Designing a nanobody against a Weissella DUF2513 protein

The starting design is a 124-residue nanobody modelled against a DUF2513 domain-containing protein from Weissella. All structures and binding effects here are computed predictions, not measurements.

Target: MKLDYNYLRDVMIAIEAAERRVTTRLRIDGLIQSSPTLQKHSLEETYFVLTQLEDAKLADVVTSAAMDADIGQLTFAGNEFLNNIRSDKVWKSVLTKVAKTAGSASLTIVANLAQLEMSKRLGLN

Starting nanobody: QVQLQQSGGGLVQAGGSLRLSCAASGRTSSINQMGWFRQAPGKEREFVGGIYLRFNFTTYADSVRGRFTISRDDAKATVYLQMNSLKPEDTAVYYCATSSSRKTRLFEEDVDIWGQGTQVTVSS

This is the structural model for those sequences.
């Protein structure tokens, strides 16, 4: 399954926005129920994005074989990444650059490009 | 081809309960979702609740969450809507619906087949 970067950002926003105590963990159905955006996607696509967030250590997620997940909070790295890509200006610039240069890139490369784009916009070299 | 048979409904006092049934027959292997919409007089049809059959993943409208429950009978290709703590504002024609969509929620634009509708009336 191909990673949809815009949907990955949508899932990260849903994890951040879910109303709960910091120590409370969600199941995948609870996350989907809390987000109208996630409801428009398949369970398989949402599960796939969660596996990518887990592997990249962007969120405290433990996926299971039954198409389920135990979902904590975004990690420090996840919050840093989301803060850089929350702006549509930054995000569109990053995704356009990826499309023009390589057509696709790893999530690690995308995160690095987002940090560089934010630094550029803040006047940092 | 898929056909839907709805059953249940009727008149009930506020605070009461009803159970609606929707049985699918025919080429049911293409059905990914089943659920209910309702339409009160003078209002647009609205989502009530649905189930994604493969994973028994249920979704409900906010106005019914905690009061209505969807369940299924795997052997009969039948879904049920258990309606508890009924209110006068739940009065409507309830339509069973099916979809081949793989979205986790059942959206009206994705419905393939509609049931005939059943009247639910909740008196105060």
């Amino acid at each position: 399954m191909k990673l949809d970067y815009n949907y990955l950002r949508d899932v990260m926003i849903a994890i951040e926005a879910a109303e709960r105590r910091v120590t409370t963990r969600l199941r995948i159905d609870g996350l989907i129920q809390s987000s109208p955006t996630l409801q428009k996607h398949s369970l398989e696509e949402t599960y796939f994005v969660l596996t990518q967030l887990e592997d990249a250590k962007l969120a405290d997620v433990v996926t299971s074989a039954a198409m389920d997940a135990d979902i904590g909070q975004l990690t420090f790295a996840g919050n840093e990444f989301l803060n850089n890509i929350r702006s549509d200006k930054v995000w569109k610039s990053v995704l356009t650059k990826v499309a023009k240069t390589a057509g696709s890139a790893s999530l690690t490369i995308v995160a690095n490009l987002a940090q560089l784009e934010m630094s550029k916009r803040l006047g940092l070299n | 081809q898929v056909q839907l048979q709805q059953s249940g409904g009727g008149l009930v006092q506020a605070g009461g309960s009803l159970r609606l049934s929707c049985a699918a027959s025919g080429r049911t292997s293409s059905i990914n979702q089943m659920g209910w919409f309702r339409q009160a007089p003078g209002k647009e049809r609205e989502f009530v609740g649905g189930i994604y059959l493969r994973f028994n993943f249920t979704t409900y409208a906010d106005s019914v969450r905690g009061r209505f429950t969807i369940s299924r009978d795997d052997a009969k290709a039948t879904v049920y809507l258990q309606m508890n703590s009924l209110k006068p504002e739940d009065t409507a024609v309830y339509y069973c619906a099916t979809s081949s969509s793989r979205k986790t929620r059942l959206f009206e634009e994705d419905v393939d087949i509609w049931g005939q509708g059943t009247q639910v009336t909740v008196s105060s």

Numbering is sequential along each chain, and mutations always belong to the binder. In CDR2, Arg54 forms a salt bridge with target Glu44, Phe55 rests against target Leu43 and Met67, and Phe57 against target Asp29 and Ile32. Framework Arg65 meets target Gln33. CDR3 follows the target's helix end and loop at Gln39 to Leu43, with Thr104 and Arg105 hydrogen bonding to its backbone. Each variant is built on and compared with the reference, the best design so far.

What do p.Arg102Leu and p.Lys103Tyr do in CDR3?

Prediction: They are expected to hurt greatly. In the reference, Arg102 grazes target His41 to Glu44, and Lys103 lies against target Lys40. Two flexible, positive side chains are lost, but the variant has no reliable pose to show which matters.

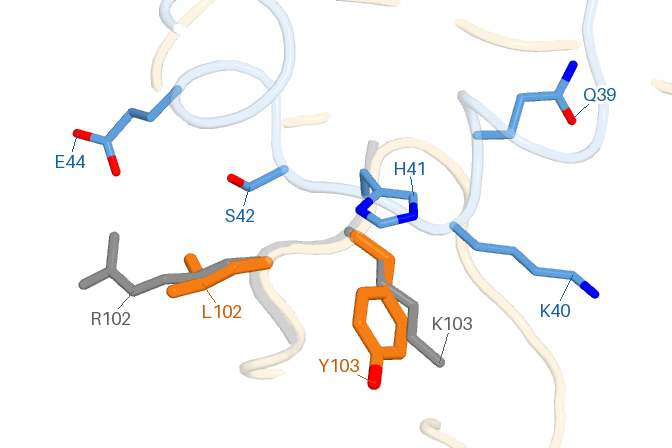
Mutations p.Arg102Leu and p.Lys103Tyr are overlaid on the reference pose near target Lys40 and Glu44, with old side chains gray, new ones orange and target residues blue. Throughout, dashed lines are the polar contacts of just the one model drawn; a bond that most other predictions lack is treated as absent in the text.

How does p.Phe55Tyr with p.Phe107Gly fare?

Prediction: Predicted binding is sharply reduced. The placement becomes uncertain. Glycine removes the CDR3 ring that covers target Gln39 and Lys40, while tyrosine adds a hydroxyl near target Leu43 and Met67. Either could be costly.

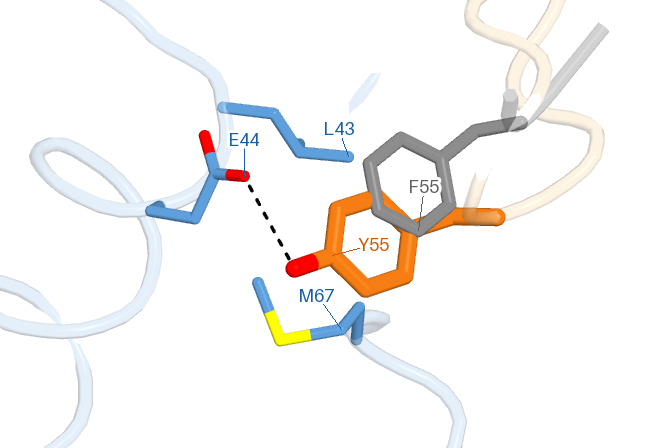
Mutation p.Phe55Tyr appears with target Leu43, Glu44 and Met67.

What follows from p.Arg102Leu with p.Phe107Tyr?

Prediction: This variant is expected to be a weaker binder. Tyrosine preserves the ring that meets target Gln39 and Lys40, yet no dependable pose emerges. Both variants containing Leu102 lose ground, which casts suspicion on it without isolating it.

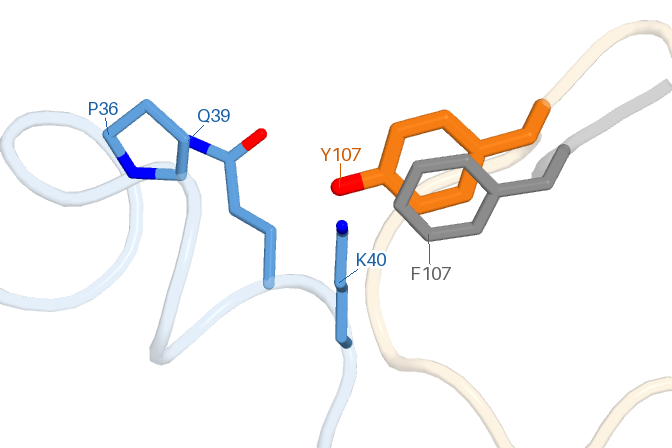
Mutation p.Phe107Tyr appears with target Pro36, Gln39 and Lys40.

What is the effect of p.Phe57Ile and p.Lys103Thr?

Prediction: The pair is predicted to destabilize the complex severely. Shorter, branched side chains may fail to reach target Asp29 and Ile32 from position 57, or target Lys40 from 103. The pose is too uncertain to check.

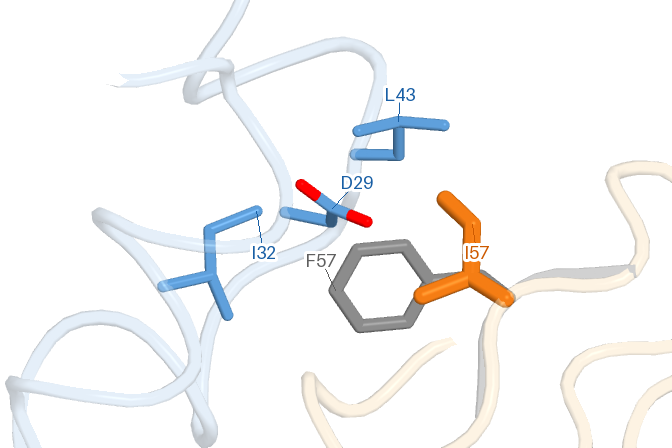
Mutation p.Phe57Ile is overlaid on the reference pose beside target Asp29, Ile32 and Leu43.

How do p.Phe57Tyr and p.Arg102Lys compare with the reference?

Prediction: Together they are predicted to be harmful. Tyr57 keeps phenylalanine's contacts with target Asp29 and Ile32. Lys102 retains the charge and still brushes target His41 and Ser42, though no longer Leu43 or Glu44. Such small differences do not clearly explain the loss.

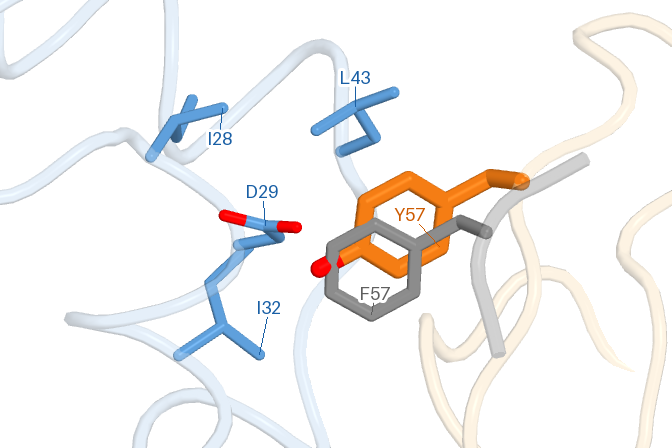
Mutation p.Phe57Tyr appears with target Ile28, Asp29, Ile32 and Leu43.

What happens with p.Phe55Leu and p.Phe107Asp?

Prediction: Predicted binding is reduced. Leu55 holds target Leu43 but loses Met67, and Asp107 gives up target Gln39 and Lys40 despite a charge complementary to lysine. Binder Thr104 also loses a side-chain hydrogen bond to target His41, and binder Arg105 approaches the like-charged target Lys40. The rings may help hold this interface in position.

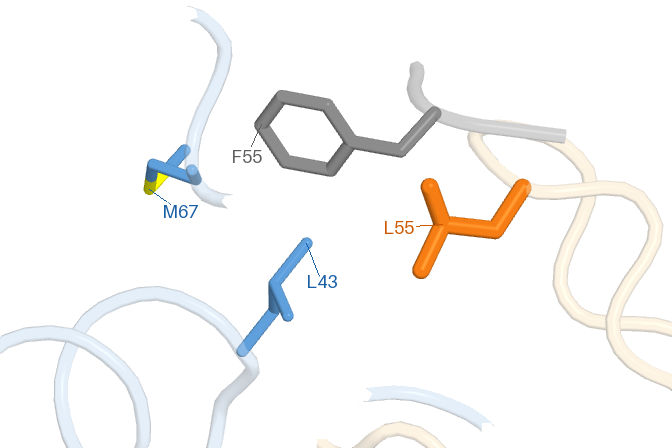
Mutation p.Phe55Leu appears with target Leu43 and Met67.

What comes of p.Arg54Glu and p.Arg102Glu?

Prediction: These charge reversals are expected to hurt. Glu54 loses the salt bridge to target Glu44 and finds no lasting partner, while Glu102 only skims target His41 and Ser42. Adding two acids near a target glutamate is plausibly repulsive.

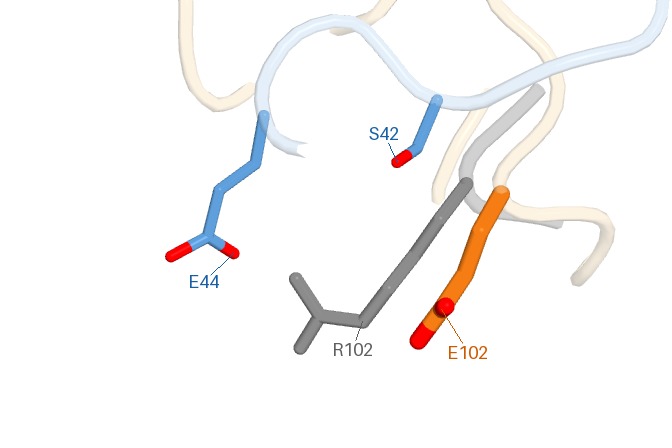
Mutation p.Arg102Glu appears with target Ser42 and Glu44.

How does p.Thr58Val with p.Arg105Leu fare?

Prediction: A much weaker binder is expected. In the reference, Thr58 in CDR2 just reaches target Gln33, while Arg105 lies against target Gln39 and pairs with its backbone. Leucine could in principle keep that backbone bond, so the contacts leave the loss of a reliable pose unexplained.

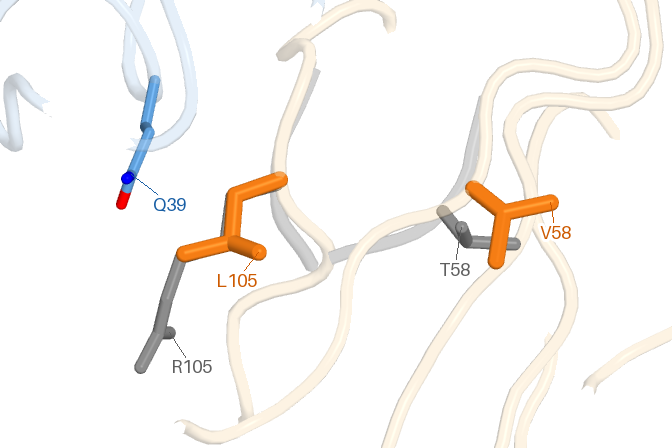
Mutations p.Thr58Val and p.Arg105Leu are shown with target Gln39.

What do p.Arg54Lys and p.Phe55His do?

Prediction: They are predicted to stabilize the complex, and this variant becomes the reference. Lys54 preserves the salt bridge with target Glu44. His55 stays against target Leu43, though without a steady Met67 contact here. A polar ring may suit this boundary between hydrophobic and acidic residues, but neither mutation is tested alone.

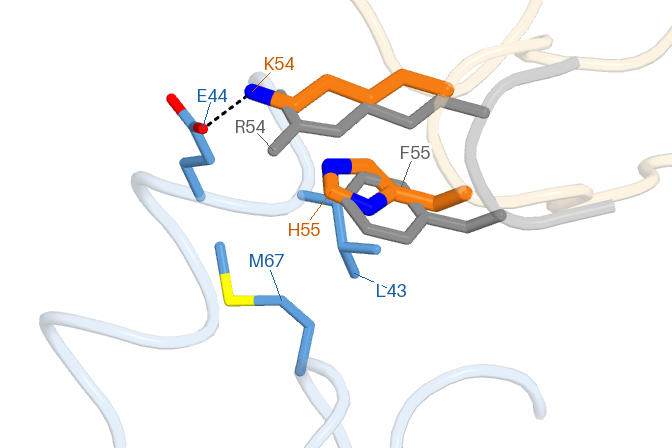
Mutations p.Arg54Lys and p.Phe55His are shown with target Leu43, Glu44 and Met67.

What follows from p.Thr59Asp and p.Thr104Tyr?

Prediction: The combination is predicted to be very harmful. Asp59 in CDR2 loses a faint contact with target Gln33. Tyr104 touches target Ile32, Gln39 and Leu43 but forfeits all of threonine's hydrogen bonds to the target backbone. Binder Lys54 loses its salt bridge too, suggesting that the bulky ring may displace the nanobody.

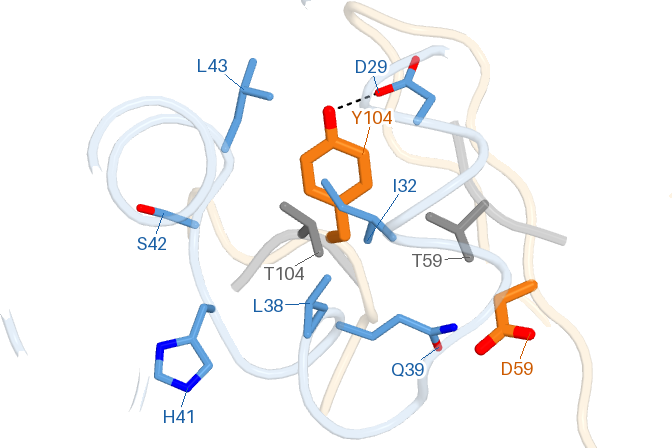
Mutations p.Thr59Asp and p.Thr104Tyr are shown with target Asp29, Ile32, Gln39 and Leu43.

What is the effect of p.Lys103Arg and p.Thr104Val?

Prediction: Predicted binding is improved, making this the new reference. Arg103 keeps the contact with target Lys40. Val104 fits against target Gln39 and Leu43 and retains the backbone bond to target His41, but loses threonine's other hydrogen bonds. The contacts do not explain the gain, although valine's similar size may help it fit.

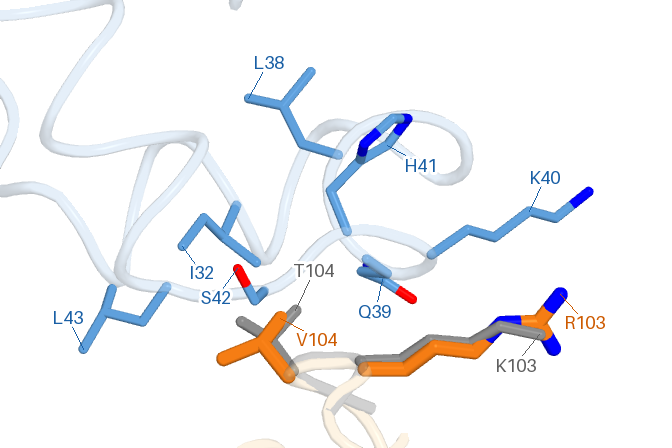
Mutations p.Lys103Arg and p.Thr104Val are shown with target Gln39, Lys40, His41 and Leu43.

What happens with p.Lys54Arg and p.Arg102Tyr?

Prediction: They are expected to hurt substantially. Arg54 maintains the salt bridge to target Glu44, while Tyr102 remains peripheral, brushing target Leu43 instead of Glu44. Losing positive charge at 102 might contribute, but these contacts hardly account for so large a drop.

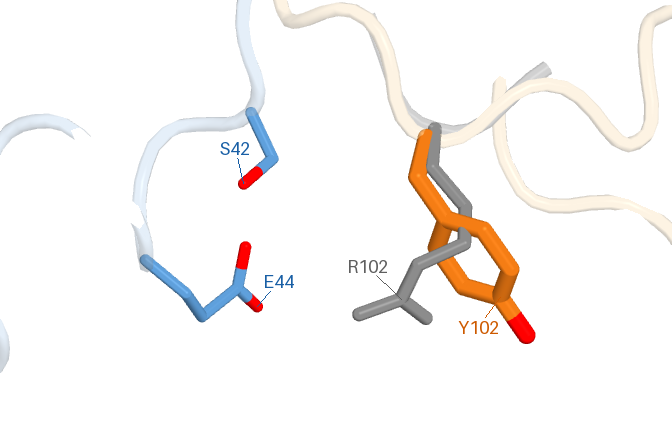
Mutation p.Arg102Tyr appears with target Ser42 and Glu44.

How do p.His55Asn and p.Arg103Gly compare with the reference?

Prediction: This is expected to be a far weaker binder. In the current reference, His55 touches target Leu43 and Met67 and hydrogen bonds to target Glu44. Asparagine offers less packing surface, and glycine leaves no side chain against target Lys40. Either could explain the unsettled pose.

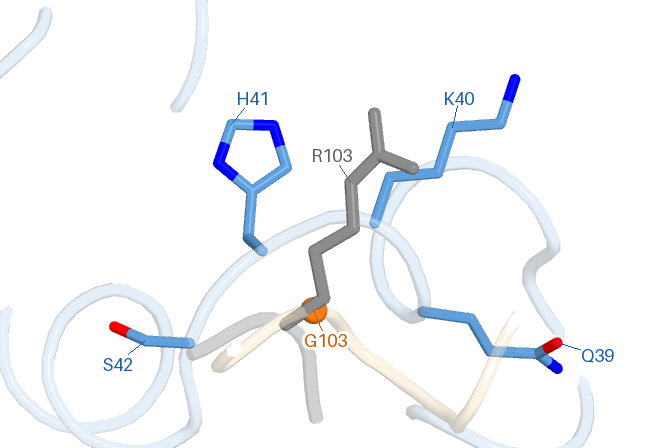
Mutation p.Arg103Gly is overlaid on the reference pose beside target Gln39 to Ser42.

What comes of p.Arg102Met and p.Arg103Ser?

Prediction: Predicted binding is greatly reduced, with no trustworthy pose. Methionine removes a charge near target Glu44, and serine is probably too short to cover target Lys40. As with Leu102 and Tyr103, losing both positive charges coincides with a large setback.

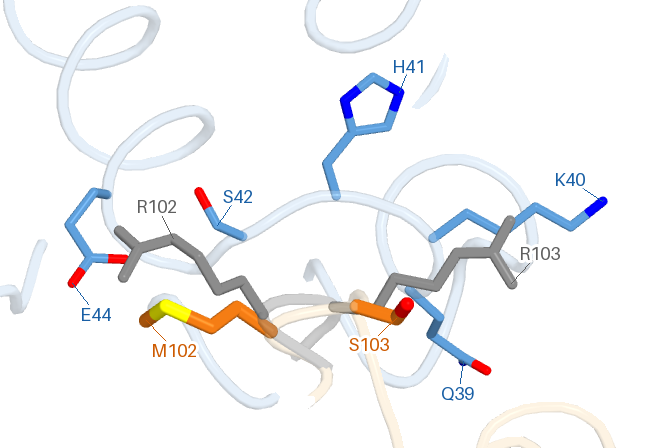
Mutations p.Arg102Met and p.Arg103Ser are overlaid on the reference pose near target Lys40 and Glu44.

What do p.Gln33Thr and p.Val104Asn do?

Prediction: They are expected to help, and both are carried forward. Binder position 33, in CDR1, has no steady target contact before or after. Asn104 adds hydrogen bonds to target Thr46 and the backbone of target Leu38, His41 and Leu43, and restores backbone pairing with target Gln39. Its amide, both donor and acceptor, probably suits this loop, though Thr33 could contribute indirectly. Binder Tyr52 now hydrogen bonds to target Glu44, while the Lys54 salt bridge disappears.

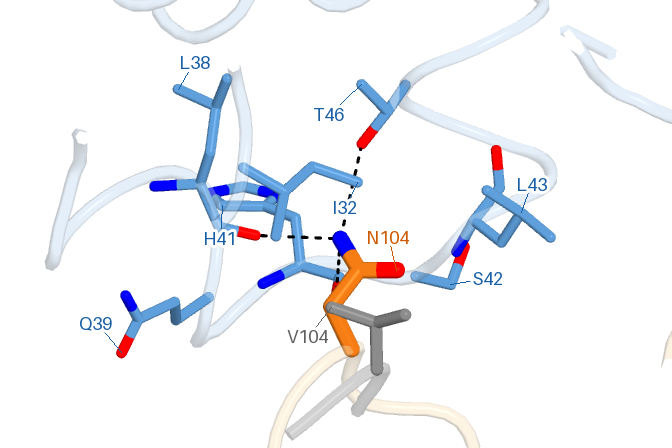
Mutation p.Val104Asn appears with target Leu38, Gln39, His41, Leu43 and Thr46.

This last variant is the best overall, with a confidently modelled interface and much stronger predicted binding than the start. It carries p.Gln33Thr, p.Arg54Lys, p.Phe55His, p.Lys103Arg and p.Thr104Asn.

Final nanobody: QVQLQQSGGGLVQAGGSLRLSCAASGRTSSINTMGWFRQAPGKEREFVGGIYLKHNFTTYADSVRGRFTISRDDAKATVYLQMNSLKPEDTAVYYCATSSSRRNRLFEEDVDIWGQGTQVTVSS

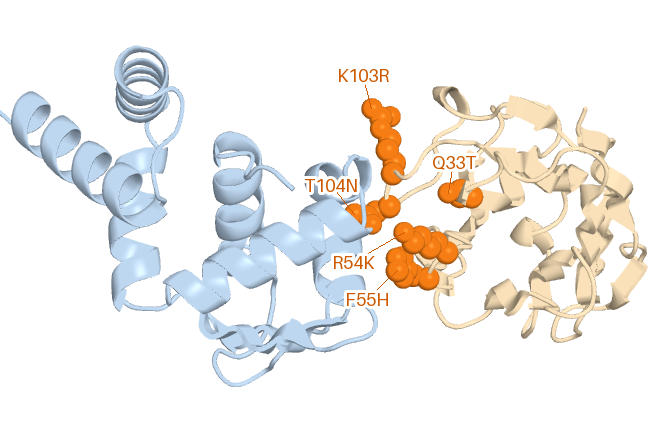
The final complex shows the target in pale blue, the binder in pale orange and side chains that differ from the start as orange spheres.

Because mutations come in pairs, individual preferences remain inferences. The predictions favor a compact residue at binder position 104, best of all asparagine, hydrogen bonding into the target's Leu38 to Leu43 stretch. Around it they favor a long, positive side chain at 103 against target Lys40, Arg105 along target Gln39, Phe107 over both, and arginine retained at the peripheral position 102.

In CDR2, they favor Phe57 against target Asp29, Ile32 and Leu43, with Tyr52 and His55 combining packing on target Leu43 with hydrogen bonds to target Glu44. The final design manages without the salt bridge from 54. Framework Tyr60, Asp62 and Arg65 hold target Gln33. The predictions argue against acids near target Glu44, a bulky ring at 104, short side chains at 103, and removing the rings at 55, 57 or 107.